The target is an ASCH domain-containing protein.

Target sequence: MDKLFKMHTFNIDKKWLDLIKSGEKKSEIRRYYLPLEGKKVGLMNNDTDKIELIITIGIILDLKELEPEDLELIFEEAKIDEEFKKYYPCNYLYTIKKVETVH

Starting nanobody (VHH), numbered sequentially along the chain: QVQLQESGGGLVQAGGSLRLSCAASERDFNIRGMGWFRQAPGREREFLAQISRSGKFTYYAESVKDRTTISRDNAKNTVYLEMNNLNADDTGIYFCAASTFFLMDLKENVDYWGQGTQVTVSS

Modelled complex:
């Protein structure tokens, strides 16, 4: 209980949540840097307002310093679509080290 | 299917350096990263360094970044690891690794392993 109240939470749409749960999506892209290396993060479903997964963050990369050809590979692996990439500031990559289902 | 062959292992004196090579048997457009792991006796395989397909992105484990350099020669399909100031804790089997993912700092994301090469640091 105490860990859930202190744990950082990312809001996320169901389709991305499902891809993380299946292991197909191994990273998350966010606008802001947070110092979450090695820490647990709750993934809250935007439709239900419930945390459905707990992930452990691996490394965090600043994407503004990467070359374009490397960025394209990162965007493909993060499973973001072209419309999202066009309109959402894609600044930081958070790798997912471990995924746990919340019951 | 790509095969990875390490070379350059062996006996090294403490304070010395190692230079390992890993040749890939063929180009594979799906490989996005290559790197090195090591396994000391009684320990789990640990990440050391990786380099992107372009060669322009490198990433190092914090514990070794101050004395380690990864590089590649894309014309030869070969990746190199140089590590300086060796000590007895650097003894172990060094594995070349390749991944279809850009970041491969987790062994679970490695798709291809070399057979490993022994490095032994004498004190």
């Amino acid at each position: 209980m105490d860990k859930l109240f202190k744990m950082h939470t990312f809001n996320i749409d169901k389709k991305w949540l499902d891809l993380i749960k299946s292991g197909e999506k191994k990273s998350e892209i966010r606008r802001y840097y947070l110092p979450l290396e090695g820490k647990k993060v709750g993934l809250m479903n935007n439709d239900t307002d419930k945390i459905e997964l707990i992930i452990t963050i691996g490394i965090i990369l600043d994407l503004k310093e990467l070359e374009p050809e490397d960025l394209e590979l990162i965007f493909e692996e993060a499973k973001i679509d072209e419309e999202f990439k066009k309109y959402y500031p894609c600044n930081y990559l958070y790798t997912i080290k471990k995924v746990e289902t919340v019951h | 299917q790509v095969q990875l062959q390490e070379s350059g292992g062996g006996l090294v004196q403490a304070g010395g350096s190692l230079r390992l090579s890993c040749a890939a048997s063929e180009r594979d457009f799906n490989i996005r990263g290559m790197g090195w792991f090591r396994q000391a006796p009684g320990r789990e395989r640990e990440f050391l360094a990786q380099i992107s397909r372009s060669g322009k992105f490198t990433y190092y484990a914090e514990s070794v970044k101050d004395r380690t350099t990864i590089s590649r020669d894309n014309a030869k399909n070969t990746v190199y690891l140089e590590m300086n100031n060796l000590n007895a804790d650097d003894t172990g089997i060094y594995f070349c690794a390749a991944s279809t993912f850009f970041l491969m700092d987790l062994k679970e994301n490695v798709d291809y392993w070399g057979q490993g090469t022994q490095v032994t640091v004498s004190s």

All structures here are predictions, and every change in binding is a computed judgment of a modelled interface, not a measurement.

## Mutant 1: R32Y

The binder's R32, in CDR1, lies against the target's L73 and forms salt bridges with E76 and E77, all helix residues. Predicted affinity after R32Y stands below that of the starting design, which remains the running best.

Y32 holds no stable contact with the target, and the binder's S54 also loses its contacts with the target's E69 and D70. Tyrosine has no positive charge to offer the glutamates, and losing that anchor probably loosens the fit as far away as CDR2.

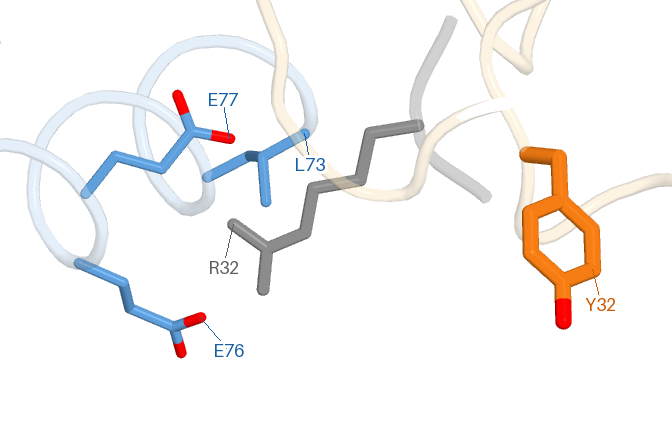
R32Y is shown near the target's L73, E76 and E77, with the old side chain gray, the new one orange and target residues blue, as in all the close-ups. Throughout, dashed lines are the polar contacts of just the one model drawn; a bond that most other predictions lack is treated as absent in the text.

## Mutant 2: T100Y/F101A

In the binder's CDR3, T100 only grazes the target's E77, while F101 rests on K26 and E77. The T100Y/F101A variant is predicted to bind about as tightly as the running best, and is not carried forward.

Y100 and A101 each make only marginal contact with E77, and the packing on K26 is gone. The phenyl ring may contribute little, or the tyrosine may offset its loss in a way the contacts do not show.

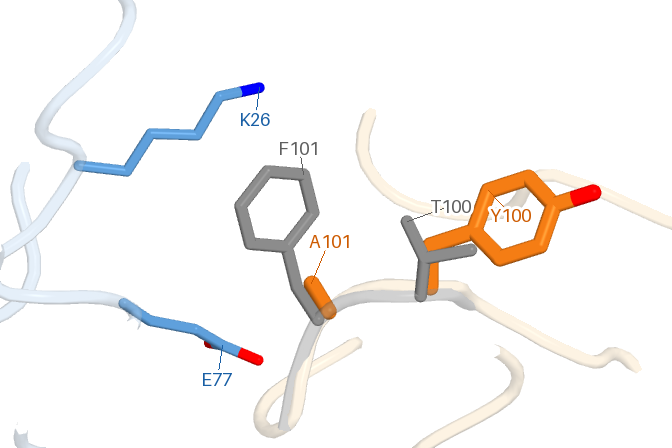
T100Y and F101A are shown with the target's K26 and E77.

## Mutant 3: F102H/N109Y

The binder's F102, in CDR3, nestles among the target's L66, D70, L73 and I74, and makes a backbone hydrogen bond to E77. N109, later in the same loop, just brushes the target's K26. Together, F102H/N109Y severely impairs predicted binding, and the running best stays.

The mutant cannot be placed reliably on the target. Histidine is smaller and more polar than phenylalanine, and would plausibly suit a site lined by leucine and isoleucine poorly. The added bulk at 109 could also contribute, so neither replacement can be blamed alone.

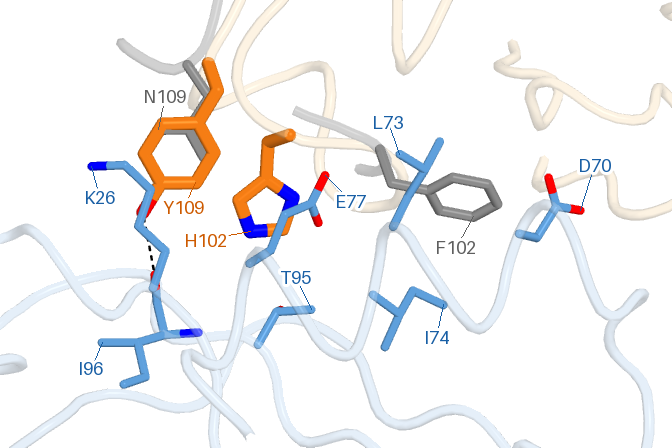
F102H and N109Y are shown with target residues including K26, D70, L73, I74 and E77.

## Mutant 4: S52H/Y59I

Both positions are in the binder's CDR2, where S52 lightly touches the target's D70 and Y59 lies on I59 of a target strand. With S52H/Y59I in place, the binder is expected to hold the target far more loosely, so the pair is dropped.

No dependable binding arrangement emerges. Histidine may crowd the space beside D70, and the branched isoleucine may fail to reach the surface that the tyrosine ring covers. This mutant does not separate the two effects.

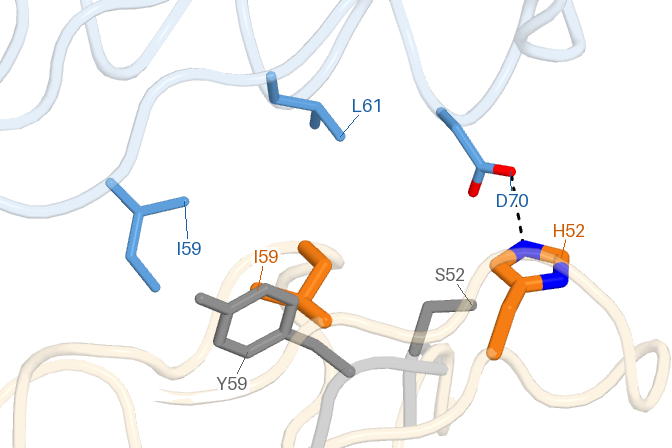
S52H and Y59I are shown with the target's I59, L61 and D70.

## Mutant 5: R32D

This replacement changes the CDR1 arginine that packs against the target's L73 and pairs with E76 and E77. Computed affinity after R32D falls far below that of the running best, and R32 is retained.

The model finds no convincing placement for the binder. Aspartate removes the salt bridges and would bring a negative charge toward an acidic stretch of helix. Repulsion could explain why this reversal costs more than the neutral tyrosine does.

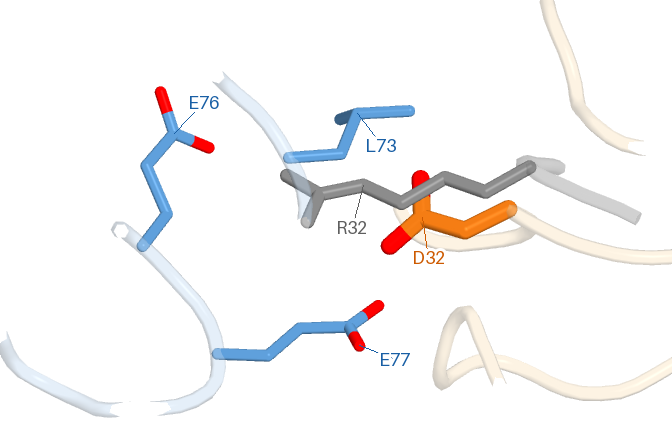
R32D is shown with the target's L73, E76 and E77.

## Mutant 6: F57Y/Y59D

In CDR2, the binder's F57 covers the target's L61 and L66, and its Y59 covers the target's I59. The F57Y/Y59D variant is predicted to bind much less tightly than the running best, and is set aside.

Its position on the target is too uncertain to assign contacts. Both replacements add polarity over a hydrophobic surface, a hydroxyl at 57 and a carboxylate at 59. The aspartate is the more drastic chemical change, although this pair alone cannot apportion the loss.

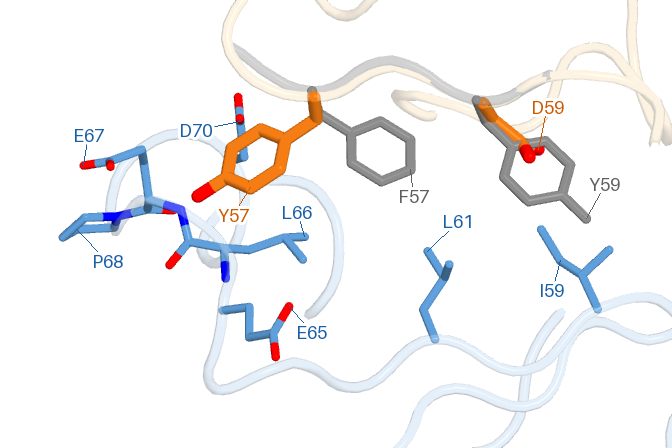
F57Y and Y59D, laid onto the earlier design's pose, are shown with target residues including I59, L61 and L66.

## Mutant 7: T100S

The binder's T100 sits at the fringe of the interface, in faint contact with the target's E77. T100S leaves predicted binding essentially where it is, and the running best keeps its threonine.

S100 skims E77 just as threonine does. Threonine, serine and the earlier tyrosine all fail to engage the target appreciably, which suggests that this side chain has little part in recognition.

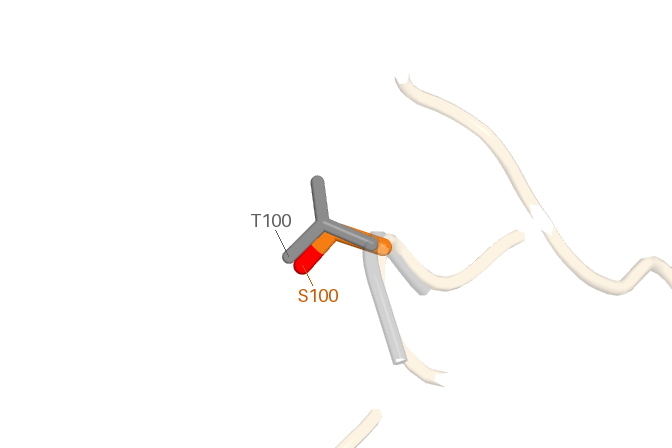
T100S is shown with no target residue close enough to be drawn.

## Mutant 8: S54K

The binder's S54, in CDR2, sits against the target's E69 and hydrogen-bonds to D70. With S54K, the binder is modelled as binding far more loosely, and the serine stays.

The prediction settles on no trustworthy complex. A lysine might seem a natural partner for these acidic helix residues, but it cannot reproduce the short reach of a serine hydroxyl. The close hydrogen bond to D70 probably matters more here than complementary charge.

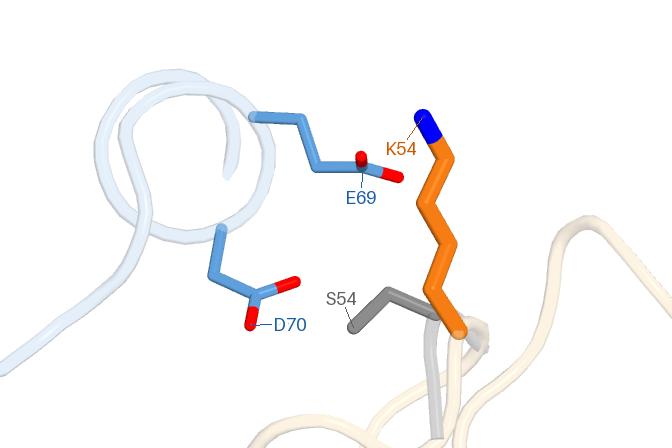
S54K, laid onto the earlier design's pose, is shown with the target's E69 and D70.

## Mutant 9: Y59D

Here the binder's Y59, which rests on the target's I59, is replaced on its own. Predicted affinity after Y59D stands far below that of the running best, which is unchanged.

Again the binder has no reliable placement. A short, charged side chain is probably a poor substitute for a ring against isoleucine. Y59D is therefore enough to account for the result of F57Y/Y59D, and the effect of F57Y remains unknown.

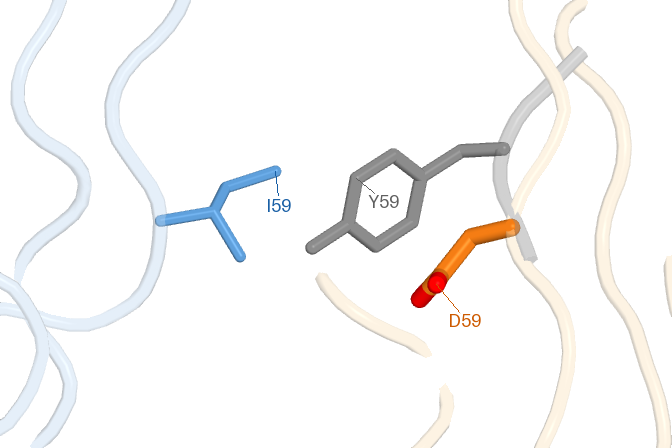
Y59D is shown with the target's I59.

## Mutant 10: L106E

The binder's L106, in CDR3, leans on K97 in a target strand. The L106E variant is predicted to bind more tightly than the running best, and takes its place.

E106 preserves the packing against K97 and adds a salt bridge to it. Leucine can meet only the hydrocarbon part of a lysine, whereas glutamate can lie along it and also pair with its charged tip. That added pairing is the likely source of the gain.

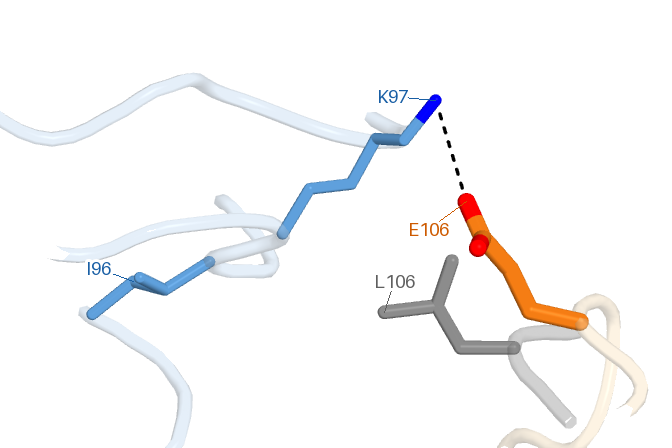
L106E is shown with the target's I96 and K97.

## Mutant 11: S52T

In the running best, which now carries L106E, the binder's S52 hydrogen-bonds to the target's D70. S52T impairs computed binding and is not kept.

T52 makes only glancing contact with D70, and the hydrogen bond disappears. Threonine still has a hydroxyl, but its extra methyl group may prevent that hydroxyl from pointing at the carboxylate. Even a conservative replacement seems to matter in this spot.

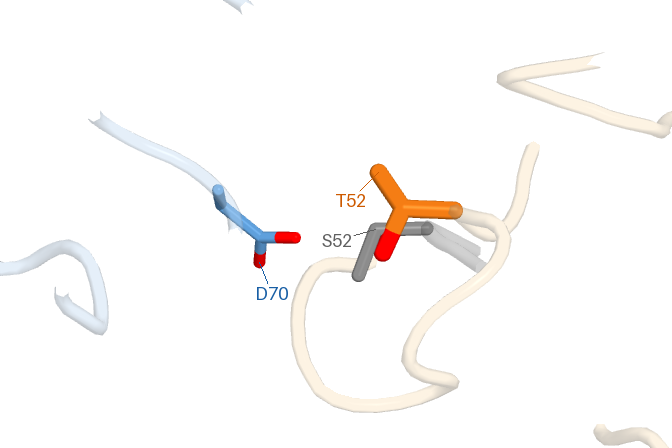
S52T is shown with the target's D70.

## Mutant 12: S52L

The same CDR2 serine, hydrogen-bonded to the target's D70, now becomes leucine. With S52L, the binder is predicted to hold the target much more loosely, so S52 remains.

L52 presses on D70 without a hydrogen bond, and the interface rearranges. The binder's R53 gains contact with L73, S54 gains a backbone hydrogen bond to D70, and F102 reaches L93. However, F102 leaves L66 and D70, and R32 loses its salt bridge to E77. The bulkier side chain appears to push the binder out of register, at a cost the new contacts do not repay.

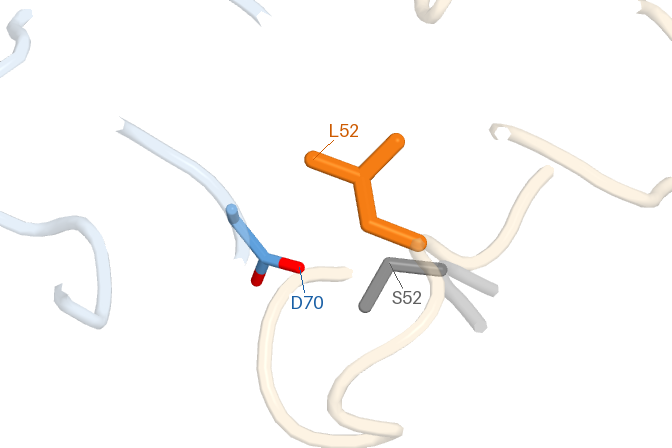
S52L is shown with the target's D70.

## Mutant 13: L103R/E106L

In CDR3, the binder's L103 contacts the target's I59, while E106 packs against K97 and forms a salt bridge with it. Expected affinity after L103R/E106L lies far below that of the running best, and both replacements are discarded.

No credible complex is obtained. E106L gives up the salt bridge, but it only restores the starting residue, which supported a well-defined interface. This mutant is thus the starting design plus L103R, which points to the arginine as the main problem, probably because it puts a long, charged side chain against hydrophobic strand residues.

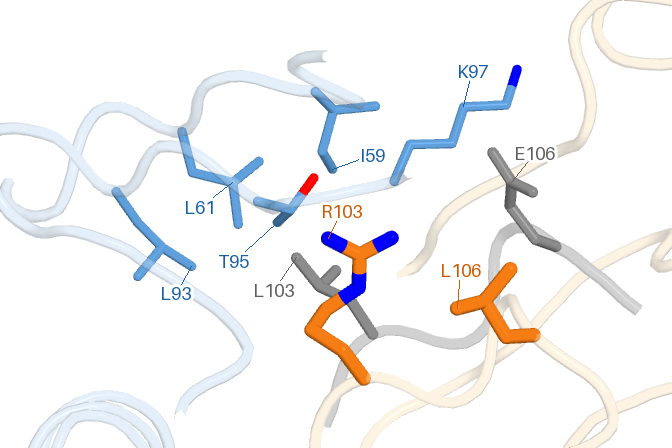
L103R and E106L are shown with the target's I59, L61, L93, T95 and K97.

## Mutant 14: R32I

The binder's R32 still lies along the target's L73 and pairs with E76 and E77. The R32I variant is predicted to bind less tightly than the running best, and is not taken forward.

I32 retains the contact with L73 but loses both glutamates. Isoleucine can apparently stand in for the hydrocarbon stem of arginine, but that packing does not make up for the missing charge.

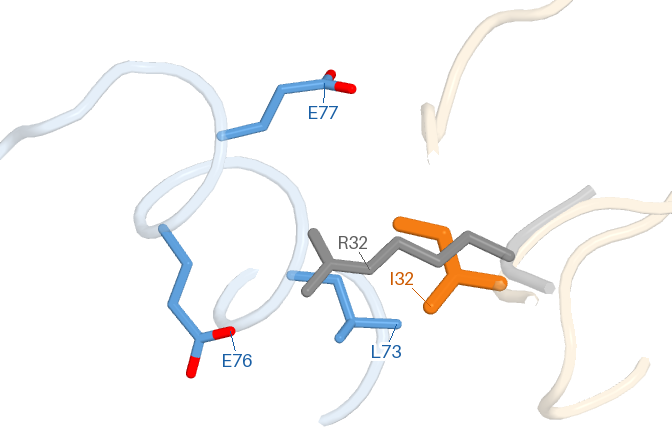
R32I is shown with the target's L73, E76 and E77.

## Mutant 15: K56H/F101W

The binder's K56, in CDR2, rests against E67 in a target loop, and F101, in CDR3, against K26 and E77. K56H/F101W improves predicted binding, and both replacements join L106E in the running best.

H56 and W101 keep the partners of the residues they replace, and the binder's N109 gains a hydrogen bond to K26. The broader tryptophan ring may cover K26 and E77 more fully and help settle CDR3. Neither replacement is tested alone, so the gain belongs to the pair.

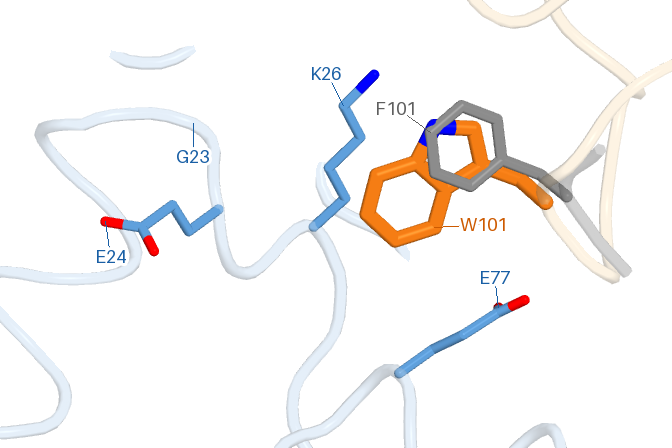
F101W is shown with the target's G23, E24, K26 and E77.

## Mutant 16: R32I

R32I is now made on the design carrying H56 and W101, where the binder's arginine has the same contacts with the target's L73, E76 and E77. With this replacement, the binder is predicted to bind more loosely, and R32 stays.

As before, I32 touches L73 and forms no salt bridge. The similar result on both backgrounds supports the inference that this position needs its positive charge.

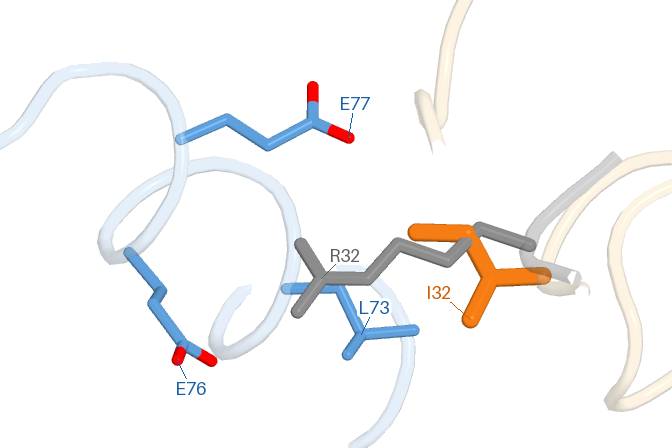
R32I, on the updated binder, is shown with the target's L73, E76 and E77.

## Mutant 17: D105T

The binder's D105, in CDR3, packs against the target's I59. Computed affinity after D105T stands above that of the running best, and the replacement is carried forward.

T105 has only a light touch on I59, so added contact does not explain the gain. One possibility is that removing a charge from the edge of a hydrophobic patch lowers the cost of shedding water there.

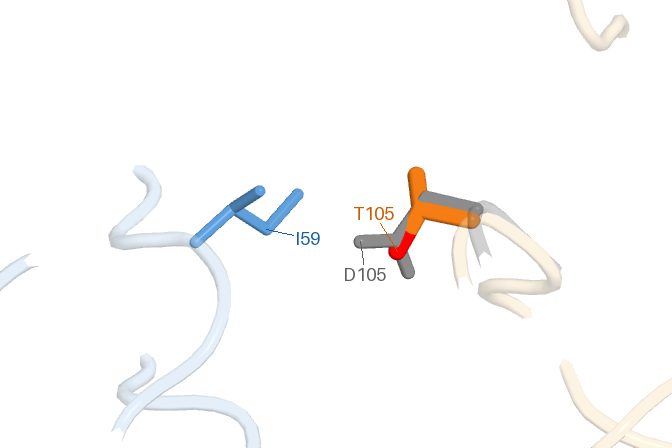
D105T is shown with the target's I59.

## Mutant 18: S54K

In the updated running best, the binder's S54 still contacts the target's E69 and hydrogen-bonds to D70. The S54K variant is predicted to bind less tightly than the running best, and is not retained.

This time the complex is well enough defined to read, and the loss is milder than on the starting design. K54 packs on E69 and forms a salt bridge with it, but the hydrogen bond to D70 is gone. A flexible lysine's ion pair is apparently worth less than serine's close fit.

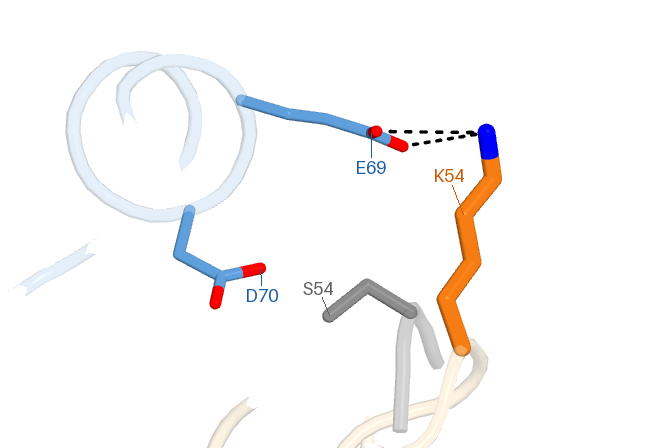
S54K, on the updated binder, is shown with the target's E69 and D70.

## The resulting design

The best design overall is mutant 17, which carries K56H/F101W/D105T/L106E. It is predicted to bind far better than the starting nanobody, with a confidently modelled interface.

Final sequence: QVQLQESGGGLVQAGGSLRLSCAASERDFNIRGMGWFRQAPGREREFLAQISRSGHFTYYAESVKDRTTISRDNAKNTVYLEMNNLNADDTGIYFCAASTWFLMTEKENVDYWGQGTQVTVSS

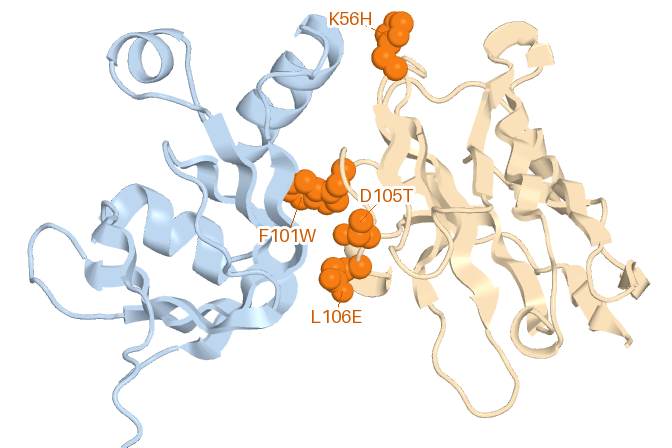
The whole final complex is shown with the target pale blue, the binder pale orange and the side chains that differ from the start as orange spheres.

## What this target wants

The predictions favor hydrophobic side chains over the target's central nonpolar surface. The binder's F102 sits among L66, D70, L73 and I74, with a backbone hydrogen bond to E77. Its F57 covers L61 and L66, and its Y59 and L103 cover the target's I59 and L61. Charge at binder positions 59 and 103 is disfavored, while the evidence for 57 and 102 rests on contacts and double mutants.

Along the target's acidic helix, the predictions favor arginine at binder position 32 for E76 and E77, and small serines at 52 and 54 beside D70. Avoid neutral or acidic replacements at 32, extra bulk at 52 and lysine at 54.

The computed gains come from the margins of the binder's footprint: neutral threonine at 105, H56 and W101 as a pair, accompanied by a hydrogen bond from N109 to the target's K26, and glutamate at 106 facing the target's K97. That glutamate forms a salt bridge when introduced, though the final model shows only packing. Position 100 appears tolerant. Overall, the predictions favor preserving the hydrophobic center and the polar anchors on the helix, and tuning the residues around them.